A tyrosine on one of the target's helices sits at the heart of this site, within reach of all three binding loops (CDRs) of the starting nanobody. The target is a DUF2285 domain-containing protein from an unclassified Mesorhizobium, and the sequence used may be a single domain of it.

Target sequence: MKPGLLEEVPWSDDSMTVYDKENYTIYLQILDACADNATIEEMAELILGIDPALEPVRARNAVRSHIDRANWMVTTGSKHLFAG

Starting nanobody (VHH): QVQLVESGGGLAKPGGSLRLSCVATGTISSDSRMGWYRQAPGKDRELVAEIIGRFFTDYADSVKGRFTISRDDAKNAVYLQMSDLKSEDTAVYYCNILLIEVRRFRLTEYNYWGQGTRVTVSS

Predicted starting complex, target first:
């Protein structure tokens, strides 16, 4: 796994976390890869630096947690910042 | 190539207001990070405020509640509204834009700085 990345993304329902700010580019790569129909294994290896053959459970958990957080940021997270 | 043009600095009295503007001459993506930094005499450059993408903002503790950063994508601009100015806000303020482009598994970053605009707050 690339330095500074976590398997389980720290979660806040109300705001961007420190992890989010430091790894904003990871979320951009995840969202782009999802839109391009990349596989979980491709995202794990090429974005997160996890060998999916060697660590298949870690790869799936890490990719899923980052997908969930990236999706939150572009949907629910932006609504919280503009709630009115 | 992106060039940044800063304006809006000048002299203010304590409690006053100024609005800094930074206009880019090139294409800016909505994924970019934009910010204002400042450097007072004898001190290191510090982050004042930043916008991460279209929606996320962050501020130095010393300016929270007094300064507001915003962006206008149609004008390729980022702004810093400064209110309730204090003498410790005296500094040269620099605009920074980090362009972020993503192509599948490739990421490219381009870092641009303005020339600085001076803000002086004195009684």
């Amino acid at each position: 796994m690339k330095p500074g990345l976590l398997e389980e993304v720290p979660w806040s329902d109300d705001s961007m976390t420190v992890y989010d700010k430091e790894n904003y580019t990871i979320y951009l790569q995840i969202l782009d890869a999802c839109a391009d129909n990349a596989t979980i294994e491709e995202m794990a290896e090429l974005i997160l630096g996890i060998d999916p053959a060697l660590e298949p459970v870690r790869a799936r958990n890490a990719v899923r947690s980052h997908i969930d957080r990236a999706n939150w940021m572009v949907t629910t997270g932006s609504k919280h910042l503009f709630a009115g | 190539q992106v060039q940044l043009v800063e304006s809006g600095g000048g002299l203010a009295k304590p409690g006053g207001s100024l609005r800094l503007s930074c206009v880019a001459t090139g294409t800016i993506s909505s994924d970019s990070r934009m910010g204002w930094y400042r450097q007072a005499p004898g001190k290191d450059r510090e982050l004042v405020a930043e916008i991460i993408g279209r929606f996320f903002t962050d501020y130095a503790d010393s300016v929270k509640g007094r300064f507001t950063i915003s962006r206008d994508d149609a004008k390729n601009a980022v702004y810093l509204q400064m209110s309730d100015l204090k003498s410790e806000d005296t500094a040269v303020y620099y605009c920074n834009i980090l362009l972020i482009e993503v192509r599948r598994f490739r990421l490219t970053e381009y870092n641009y700085w303005g020339q600085g605009t001076r803000v002086t707050v004195s009684s």

All structures and binding effects described here are computed, and none has been measured. Residues are numbered sequentially along each chain, not by an antibody scheme, and every swap is in the binder.

That tyrosine is target Y24. From CDR1, binder D31 makes a backbone hydrogen bond to it, while R33 leans on it and hydrogen-bonds to the backbone of target K21. In CDR2, I52, F55 and F56 cover a mostly hydrophobic target surface that includes M16, M73 and L81, and D58 forms a salt bridge with target K21. CDR3 runs along the helix from target Y24 to D32 and places F105 among target A33, A38, E42, M43, L46 and I47.

## Candidate 1: F55V/V102N

F55V/V102N ranks lower than the starting design, which remains the running best. Originally, F55 in CDR2 touches target S78, and V102 in CDR3 lies against target L28, Q29 and D32. The candidate cannot be placed reliably on the target, so its contacts are unknown. Lost hydrophobic surface is a plausible cause at either position.

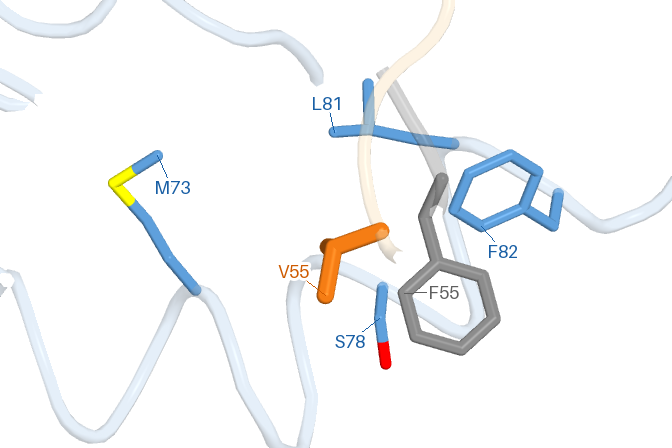
F55V, with the old side chain in gray, the new one in orange, and target M73, S78, L81 and F82 in blue. Dashes in these pictures mark polar contacts in a single prediction; the description keeps to bonds found in a majority of the models.

## Candidate 2: F56W

With F56W, the nanobody is expected to be a stronger binder, and it becomes the running best. The CDR2 phenylalanine touches target M16, M73 and L81. Tryptophan keeps the methionines and trades L81 for target D20 and W72. Its larger ring probably covers this surface more fully, outweighing the loss of packing between binder R33 and target Y24 and between binder L107 and target Q29.

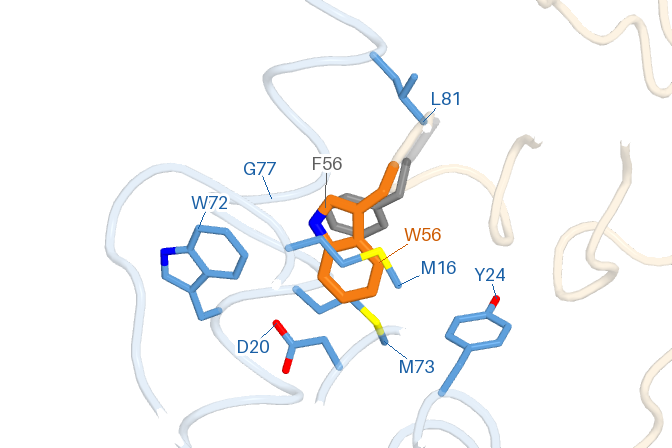
F56W among target residues including M16, D20, W72, M73 and L81.

## Candidate 3: E50W/R54L

The CDR2 pair E50W/R54L ranks lower than the running best. E50 forms a salt bridge with target K21, whereas tryptophan only rests against the lysine. R54 lies on target F82, and leucine finds no lasting contact. The CDR1 hydrogen bonds from D31 and R33 also disappear. Weaker polar anchoring may explain the drop, but the swaps cannot be separated.

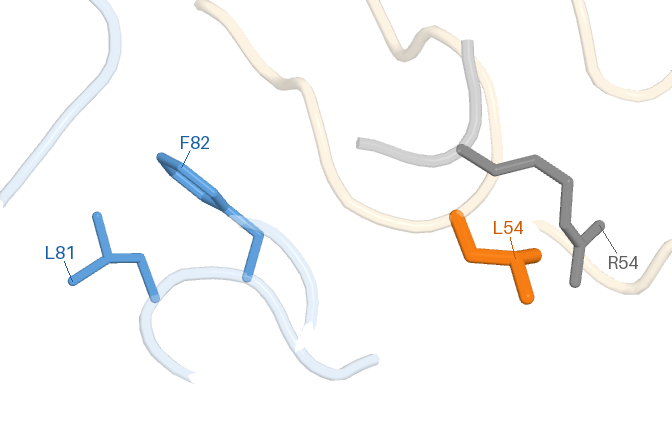
R54L beside target L81 and F82.

## Candidate 4: F55L/D58L

F55L/D58L is expected to give a weaker binder and is set aside. In the running best, F55 sits against target Y24, M73, V74 and S78. The pose now shifts, and L55 meets target Y24, Y27, L28 and M73. Position 58 exchanges its salt bridge to target K21 for contact with target M16, and the CDR1 hydrogen bonds are lost. The new hydrophobic contacts apparently do not make up for the polar ones.

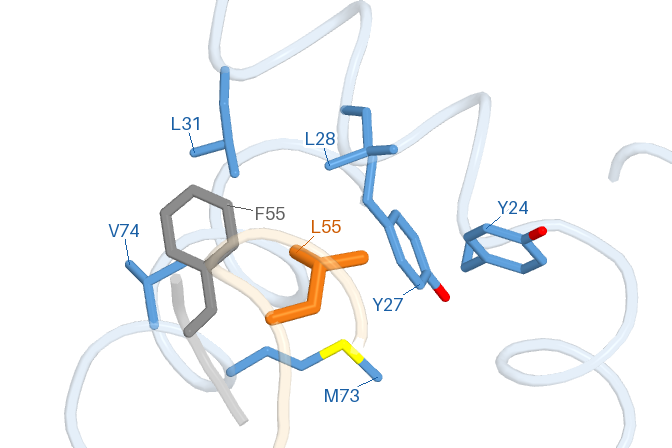
F55L near target Y24, Y27, L28 and M73, with the old binder laid onto the new pose.

## Candidate 5: I100S/R103Q

In CDR3, I100S/R103Q ranks lower and is not kept. I100 covers target Y24, T25 and L28, while the small, polar serine only grazes T25 and L28. Position 103 hardly reaches target D32 with either side chain. Lost packing at position 100 is therefore the likelier cause, although binder W56 also parts from target W72.

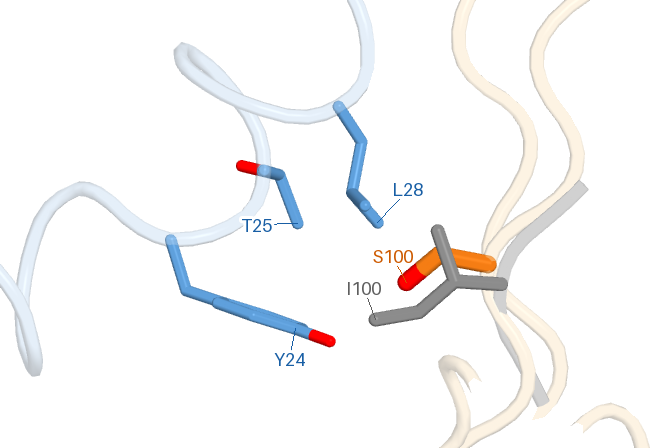
I100S facing target Y24, T25 and L28.

## Candidate 6: R33Q/L107Q

R33Q/L107Q ranks far lower than the running best. Before the swaps, R33 in CDR1 hydrogen-bonds to the backbone of target K21, and L107 in CDR3 rests on target T25. Afterwards there is no trustworthy pose to inspect. Glutamine is shorter than arginine and more polar than leucine, so both contacts could suffer, but neither swap can be singled out.

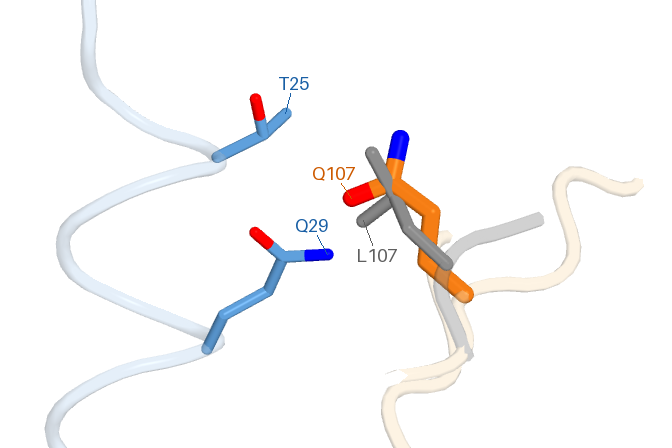
L107Q next to target T25 and Q29.

## Candidate 7: R33K

R33K alone is expected to make a weaker binder, so arginine stays. Lysine keeps the positive charge but loses the hydrogen bond to the backbone of target K21 and only brushes target Y24. Binder D31 loses its bond to Y24 as well, and CDR2 packing rearranges. Charge alone seems insufficient here, and the reach and hydrogen-bonding geometry of arginine probably matter.

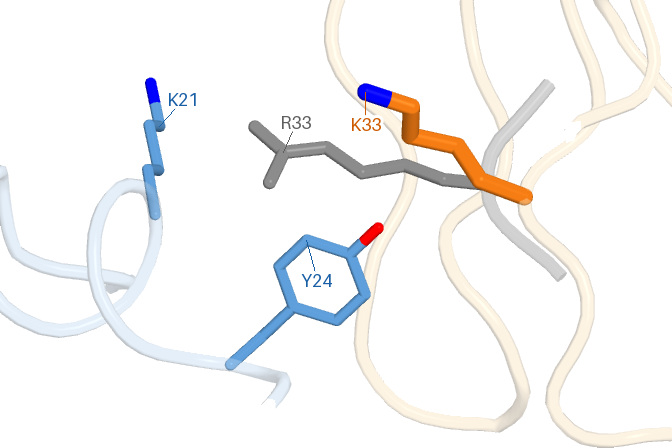
R33K with target K21 and Y24.

## Candidate 8: D58I

D58I ranks lower, leaving the running best in place. Isoleucine still touches target K21 but cannot form the aspartate's salt bridge. Among other changes, binder R33 loses its bond to that lysine's backbone. Because this swap stands alone, it suggests that the lysine is better served by an opposite charge than by a hydrophobic neighbor, which also fits candidate 4.

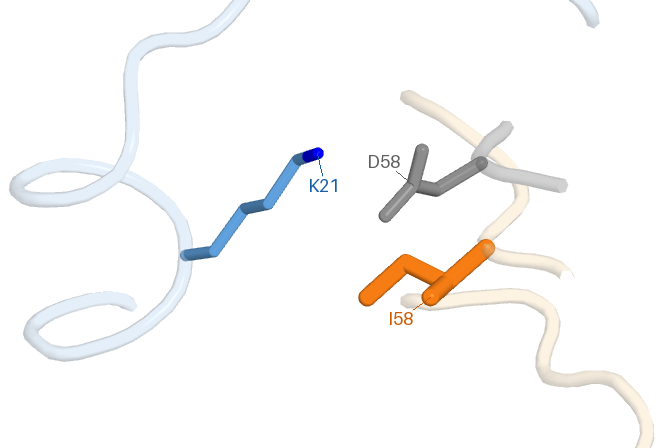
D58I opposite target K21.

## Candidate 9: R54E

The charge reversal R54E is expected to be a weaker binder and is dropped. Arginine lies against target F82, which the shorter glutamate scarcely reaches. Its CDR2 neighbors loosen too: F55 leaves target Y24 and M73, and W56 leaves M73. Arginine suits an aromatic partner and may help hold the loop in place, a reading consistent with the leucine in candidate 3.

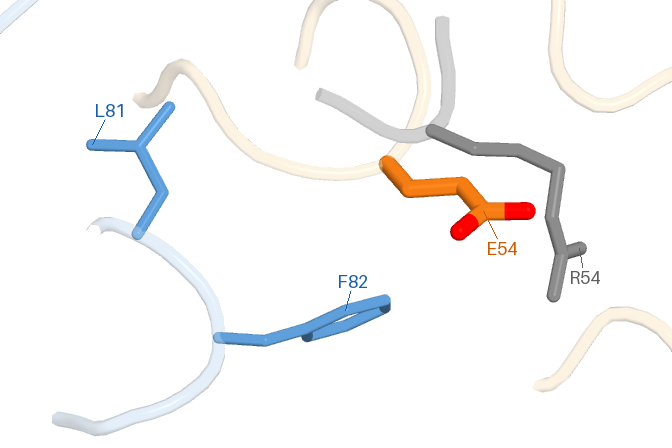
R54E alongside target L81 and F82.

## Candidate 10: F55Q/T57I

With F55Q/T57I, the design ranks lower than the running best. Glutamine keeps target S78 and reaches F82, but gives up the phenylalanine's contacts with target Y24, M73 and V74. T57 touches target L81, while isoleucine has no consistent partner. A polar amide is probably a poor substitute on that hydrophobic patch, though either swap may contribute.

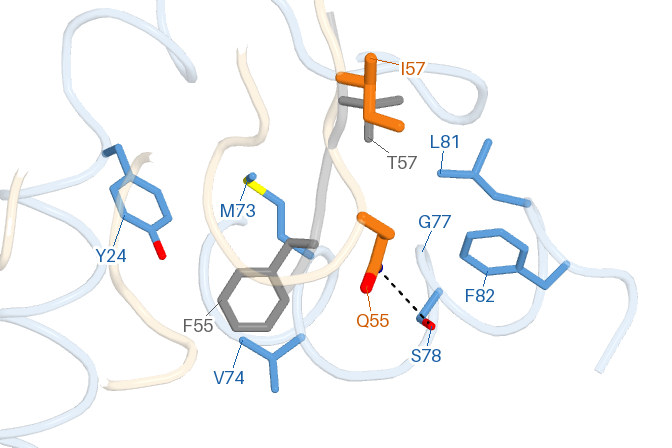
F55Q/T57I with target residues including Y24, M73, V74, S78, L81 and F82.

## Candidate 11: W56F/F105Y

A weaker binder is expected from W56F/F105Y, and neither swap is kept. W56F undoes the gain of candidate 2, giving up target D20 and W72 and returning to L81. In CDR3, Y105 retains target L46 and I47 and adds a backbone hydrogen bond to Q29, but leaves A33, A38, E42 and M43. Binder R33 also loses its hydrogen bond. The added hydroxyl may fit poorly, yet the reversion alone could explain the result.

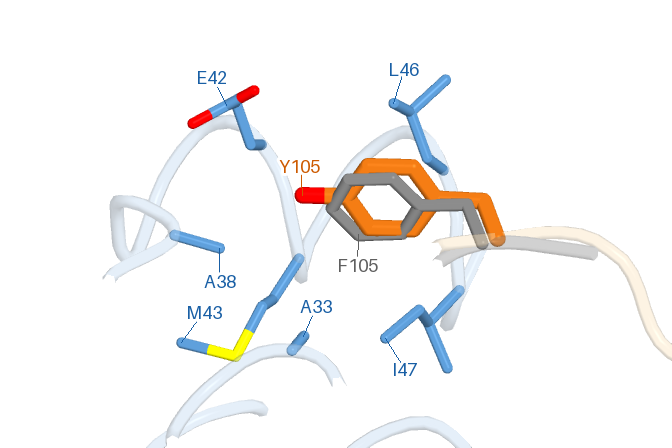
F105Y among target A33, A38, E42, M43, L46 and I47.

## Candidate 12: D31A/F55W

D31A/F55W ranks lower and goes no further. A31 still touches target L28 but lacks the backbone hydrogen bond to Y24. W55 gains target M16 and a hydrogen bond to the backbone of M73, while leaving Y24 and V74. The bond from binder R33 to target K21 also goes. Both swapped positions lose their hold on target Y24, which may be the common cost.

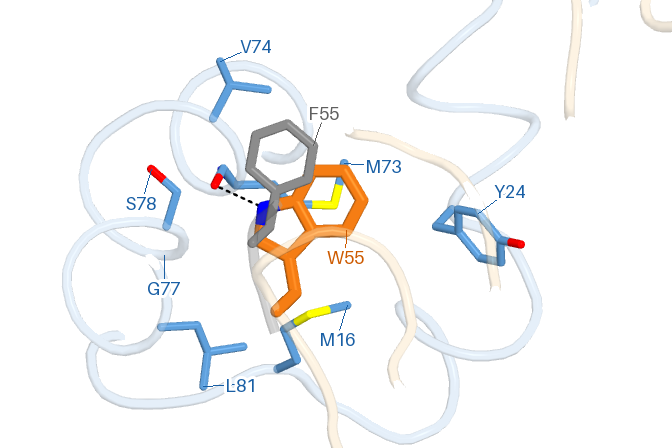
F55W near target M16, Y24, M73, V74 and S78.

## Candidate 13: I52V/L107A

I52V/L107A ranks higher and becomes the running best, with F56W retained. In CDR2, valine keeps the isoleucine's contact with target Y24 but not M16. In CDR3, alanine touches target Q29 where leucine touched T25.

Nearby, binder W56 moves from target D20 and W72 to K21 and Y24, binder F55 leaves target S78, and binder F105 gains a backbone hydrogen bond to target Q29. Smaller side chains may let the loops settle more favorably, though this pair alone cannot show which swap is responsible.

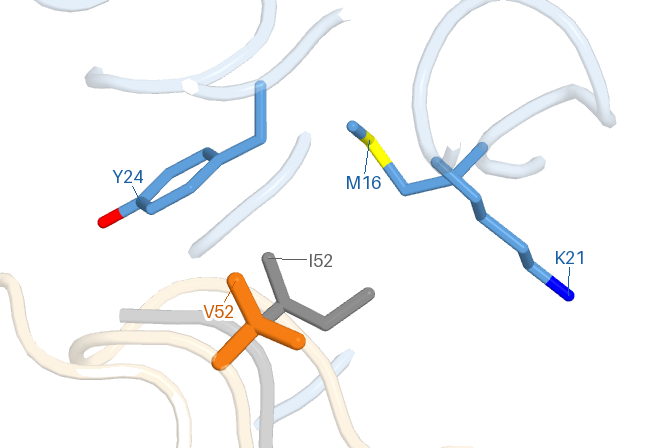
I52V beside target M16, K21 and Y24.

## Candidate 14: L99N/Y110D

L99N/Y110D is expected to be a stronger binder, and both swaps join the running best. Neither CDR3 position makes lasting contact with the target, before or after, so the contacts do not explain the gain. An indirect effect of these more polar residues on loop shape is possible but unproven.

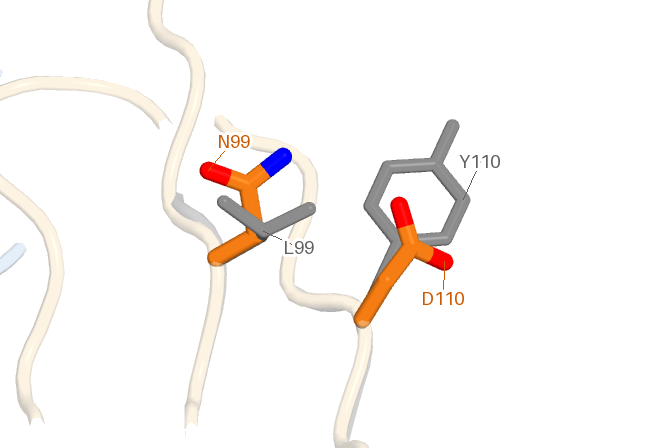
L99N/Y110D, with no target residue close enough to be drawn.

## Candidate 15: F55P/D58P

F55P/D58P is expected to be a much weaker binder than the running best. P55 touches only target S78, in place of Y24, M73 and V74, and P58 loses the salt bridge to target K21. Binder R33 now sits close to the like charge of that lysine, while binder D31 and W56 lose their bond and packing, respectively, with target Y24. Proline restricts the backbone, so distortion of CDR2 may compound these losses.

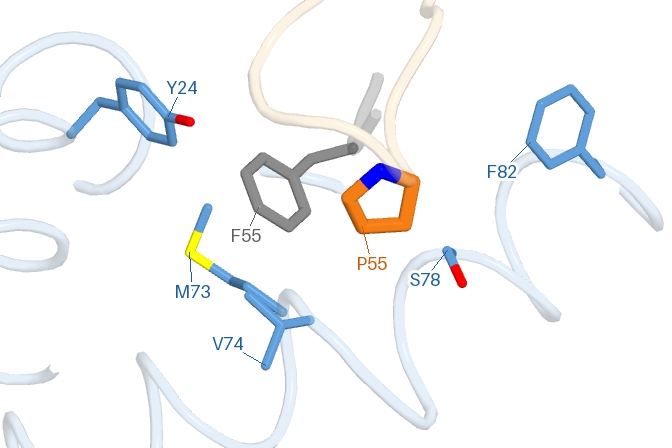
F55P with target Y24, M73, V74, S78 and F82.

## Candidate 16: F55N/D58G

The pair F55N/D58G ranks lower and is discarded. Asparagine leaves the target patch of Y24, M73 and V74 for L81, and glycine has no side chain to offer target K21. Binder E50 picks up a salt bridge with the lysine, but W56 comes away from target K21 and Y24. The substitute bridge seems insufficient to offset the lost aromatic packing and the missing aspartate.

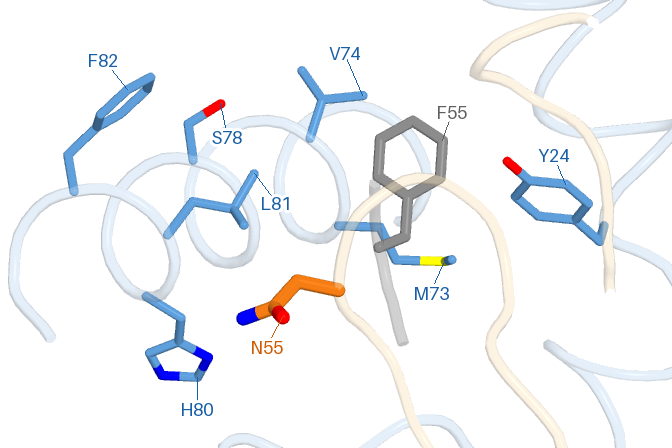
F55N near target Y24, M73, V74 and L81.

## Candidate 17: F55Y/W56F

F55Y/W56F ranks about the same, so the running best keeps F55 and W56. Tyrosine preserves the contacts with target Y24, M73 and V74, which suggests that a ring of phenylalanine's shape suits this patch. F56 holds target M16 and K21 but loses Y24 and L81. Either tryptophan matters less here than in candidate 2, or the tyrosine compensates for its removal.

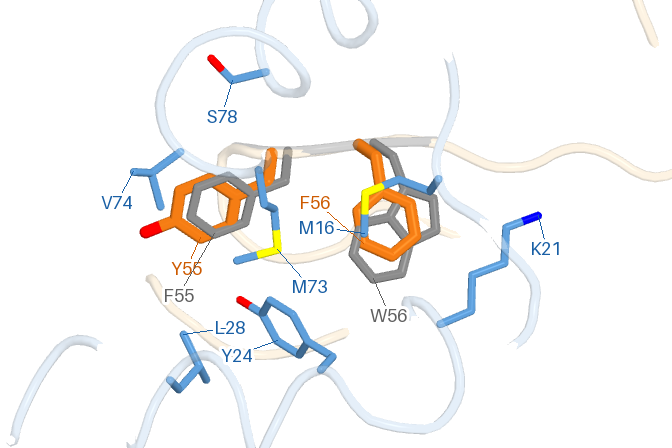
F55Y/W56F among target residues including M16, K21, Y24, M73 and V74.

## Candidate 18: G53Y/F55M

G53Y/F55M is expected to yield a weaker binder and is not adopted. G53 barely reaches target Y24, whereas Y53 covers Y24, M73, V74 and G77, largely the surface that F55 held. M55 turns to target L81. Binder V52 gains a backbone hydrogen bond to target Y24, but W56 loses target K21 and Y24. Filling the patch from another position apparently does not reproduce the fit of the whole loop.

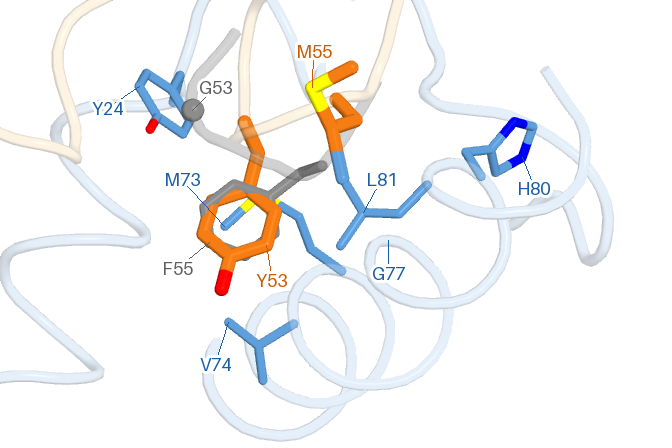
G53Y/F55M near target Y24, M73, V74, G77 and L81, with the old binder laid onto the new pose.

## Candidate 19: V52I

The reversion V52I ranks about level with the running best, which keeps valine. Both side chains rest on target Y24, and the extra carbon makes little apparent difference. This points to L107A as the likelier source of the gain in candidate 13, although L99N/Y110D has changed the background since then.

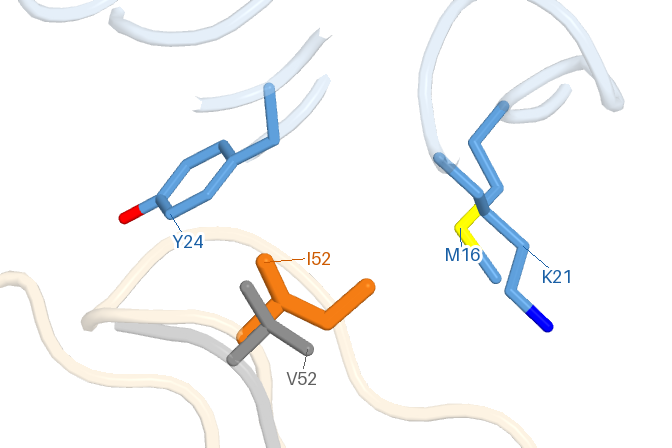
V52I next to target M16, K21 and Y24.

## What this target wants

The overall best is candidate 14, which carries I52V/F56W/L99N/L107A/Y110D. It ranks far higher than the starting design, and its interface is predicted with confidence.

Final sequence: QVQLVESGGGLAKPGGSLRLSCVATGTISSDSRMGWYRQAPGKDRELVAEIVGRFWTDYADSVKGRFTISRDDAKNAVYLQMSDLKSEDTAVYYCNILNIEVRRFRATEDNYWGQGTRVTVSS

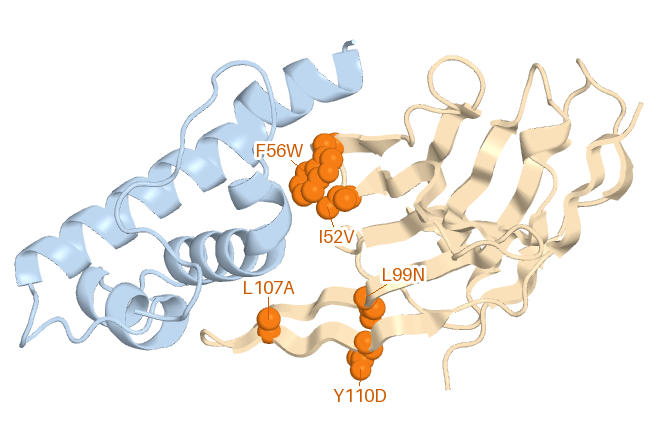
The whole final complex, with the target in pale blue, the binder in pale orange and the side chains that differ from the start as orange spheres.

The predictions favor hydrophobic cover around target Y24. Binder position 52 accepts valine or isoleucine, and I100 spans target Y24 and L28. Position 55 appears to need phenylalanine or tyrosine against target Y24, M73 and V74. Every candidate with another residue there ranks lower, although each also carries a second swap. At position 56, tryptophan gives the only gain traced to a single swap, while phenylalanine is tolerated alongside Y55.

Around target K21, the predictions favor specific polar partners: aspartate at binder position 58 for the salt bridge, and arginine at 33 for the hydrogen bond to the target's backbone. Binder D31 adds its backbone bond to target Y24. Arginine is also preferred at 54, though it is not among the final design's steady contacts.

In CDR3, the best model keeps V102 against target L28, Q29 and D32, and F105 in the largely hydrophobic patch around target L46 and I47, though neither is tested alone. A small alanine appears to suit 107, and N99 with D110 is favored as a pair for reasons the contacts do not reveal.

The predictions argue against removing the charge at binder position 58, replacing the arginine at 33 even with lysine, putting polar or aliphatic residues in place of the ring at 55, shrinking I100 to serine, and introducing prolines at 55 and 58 together.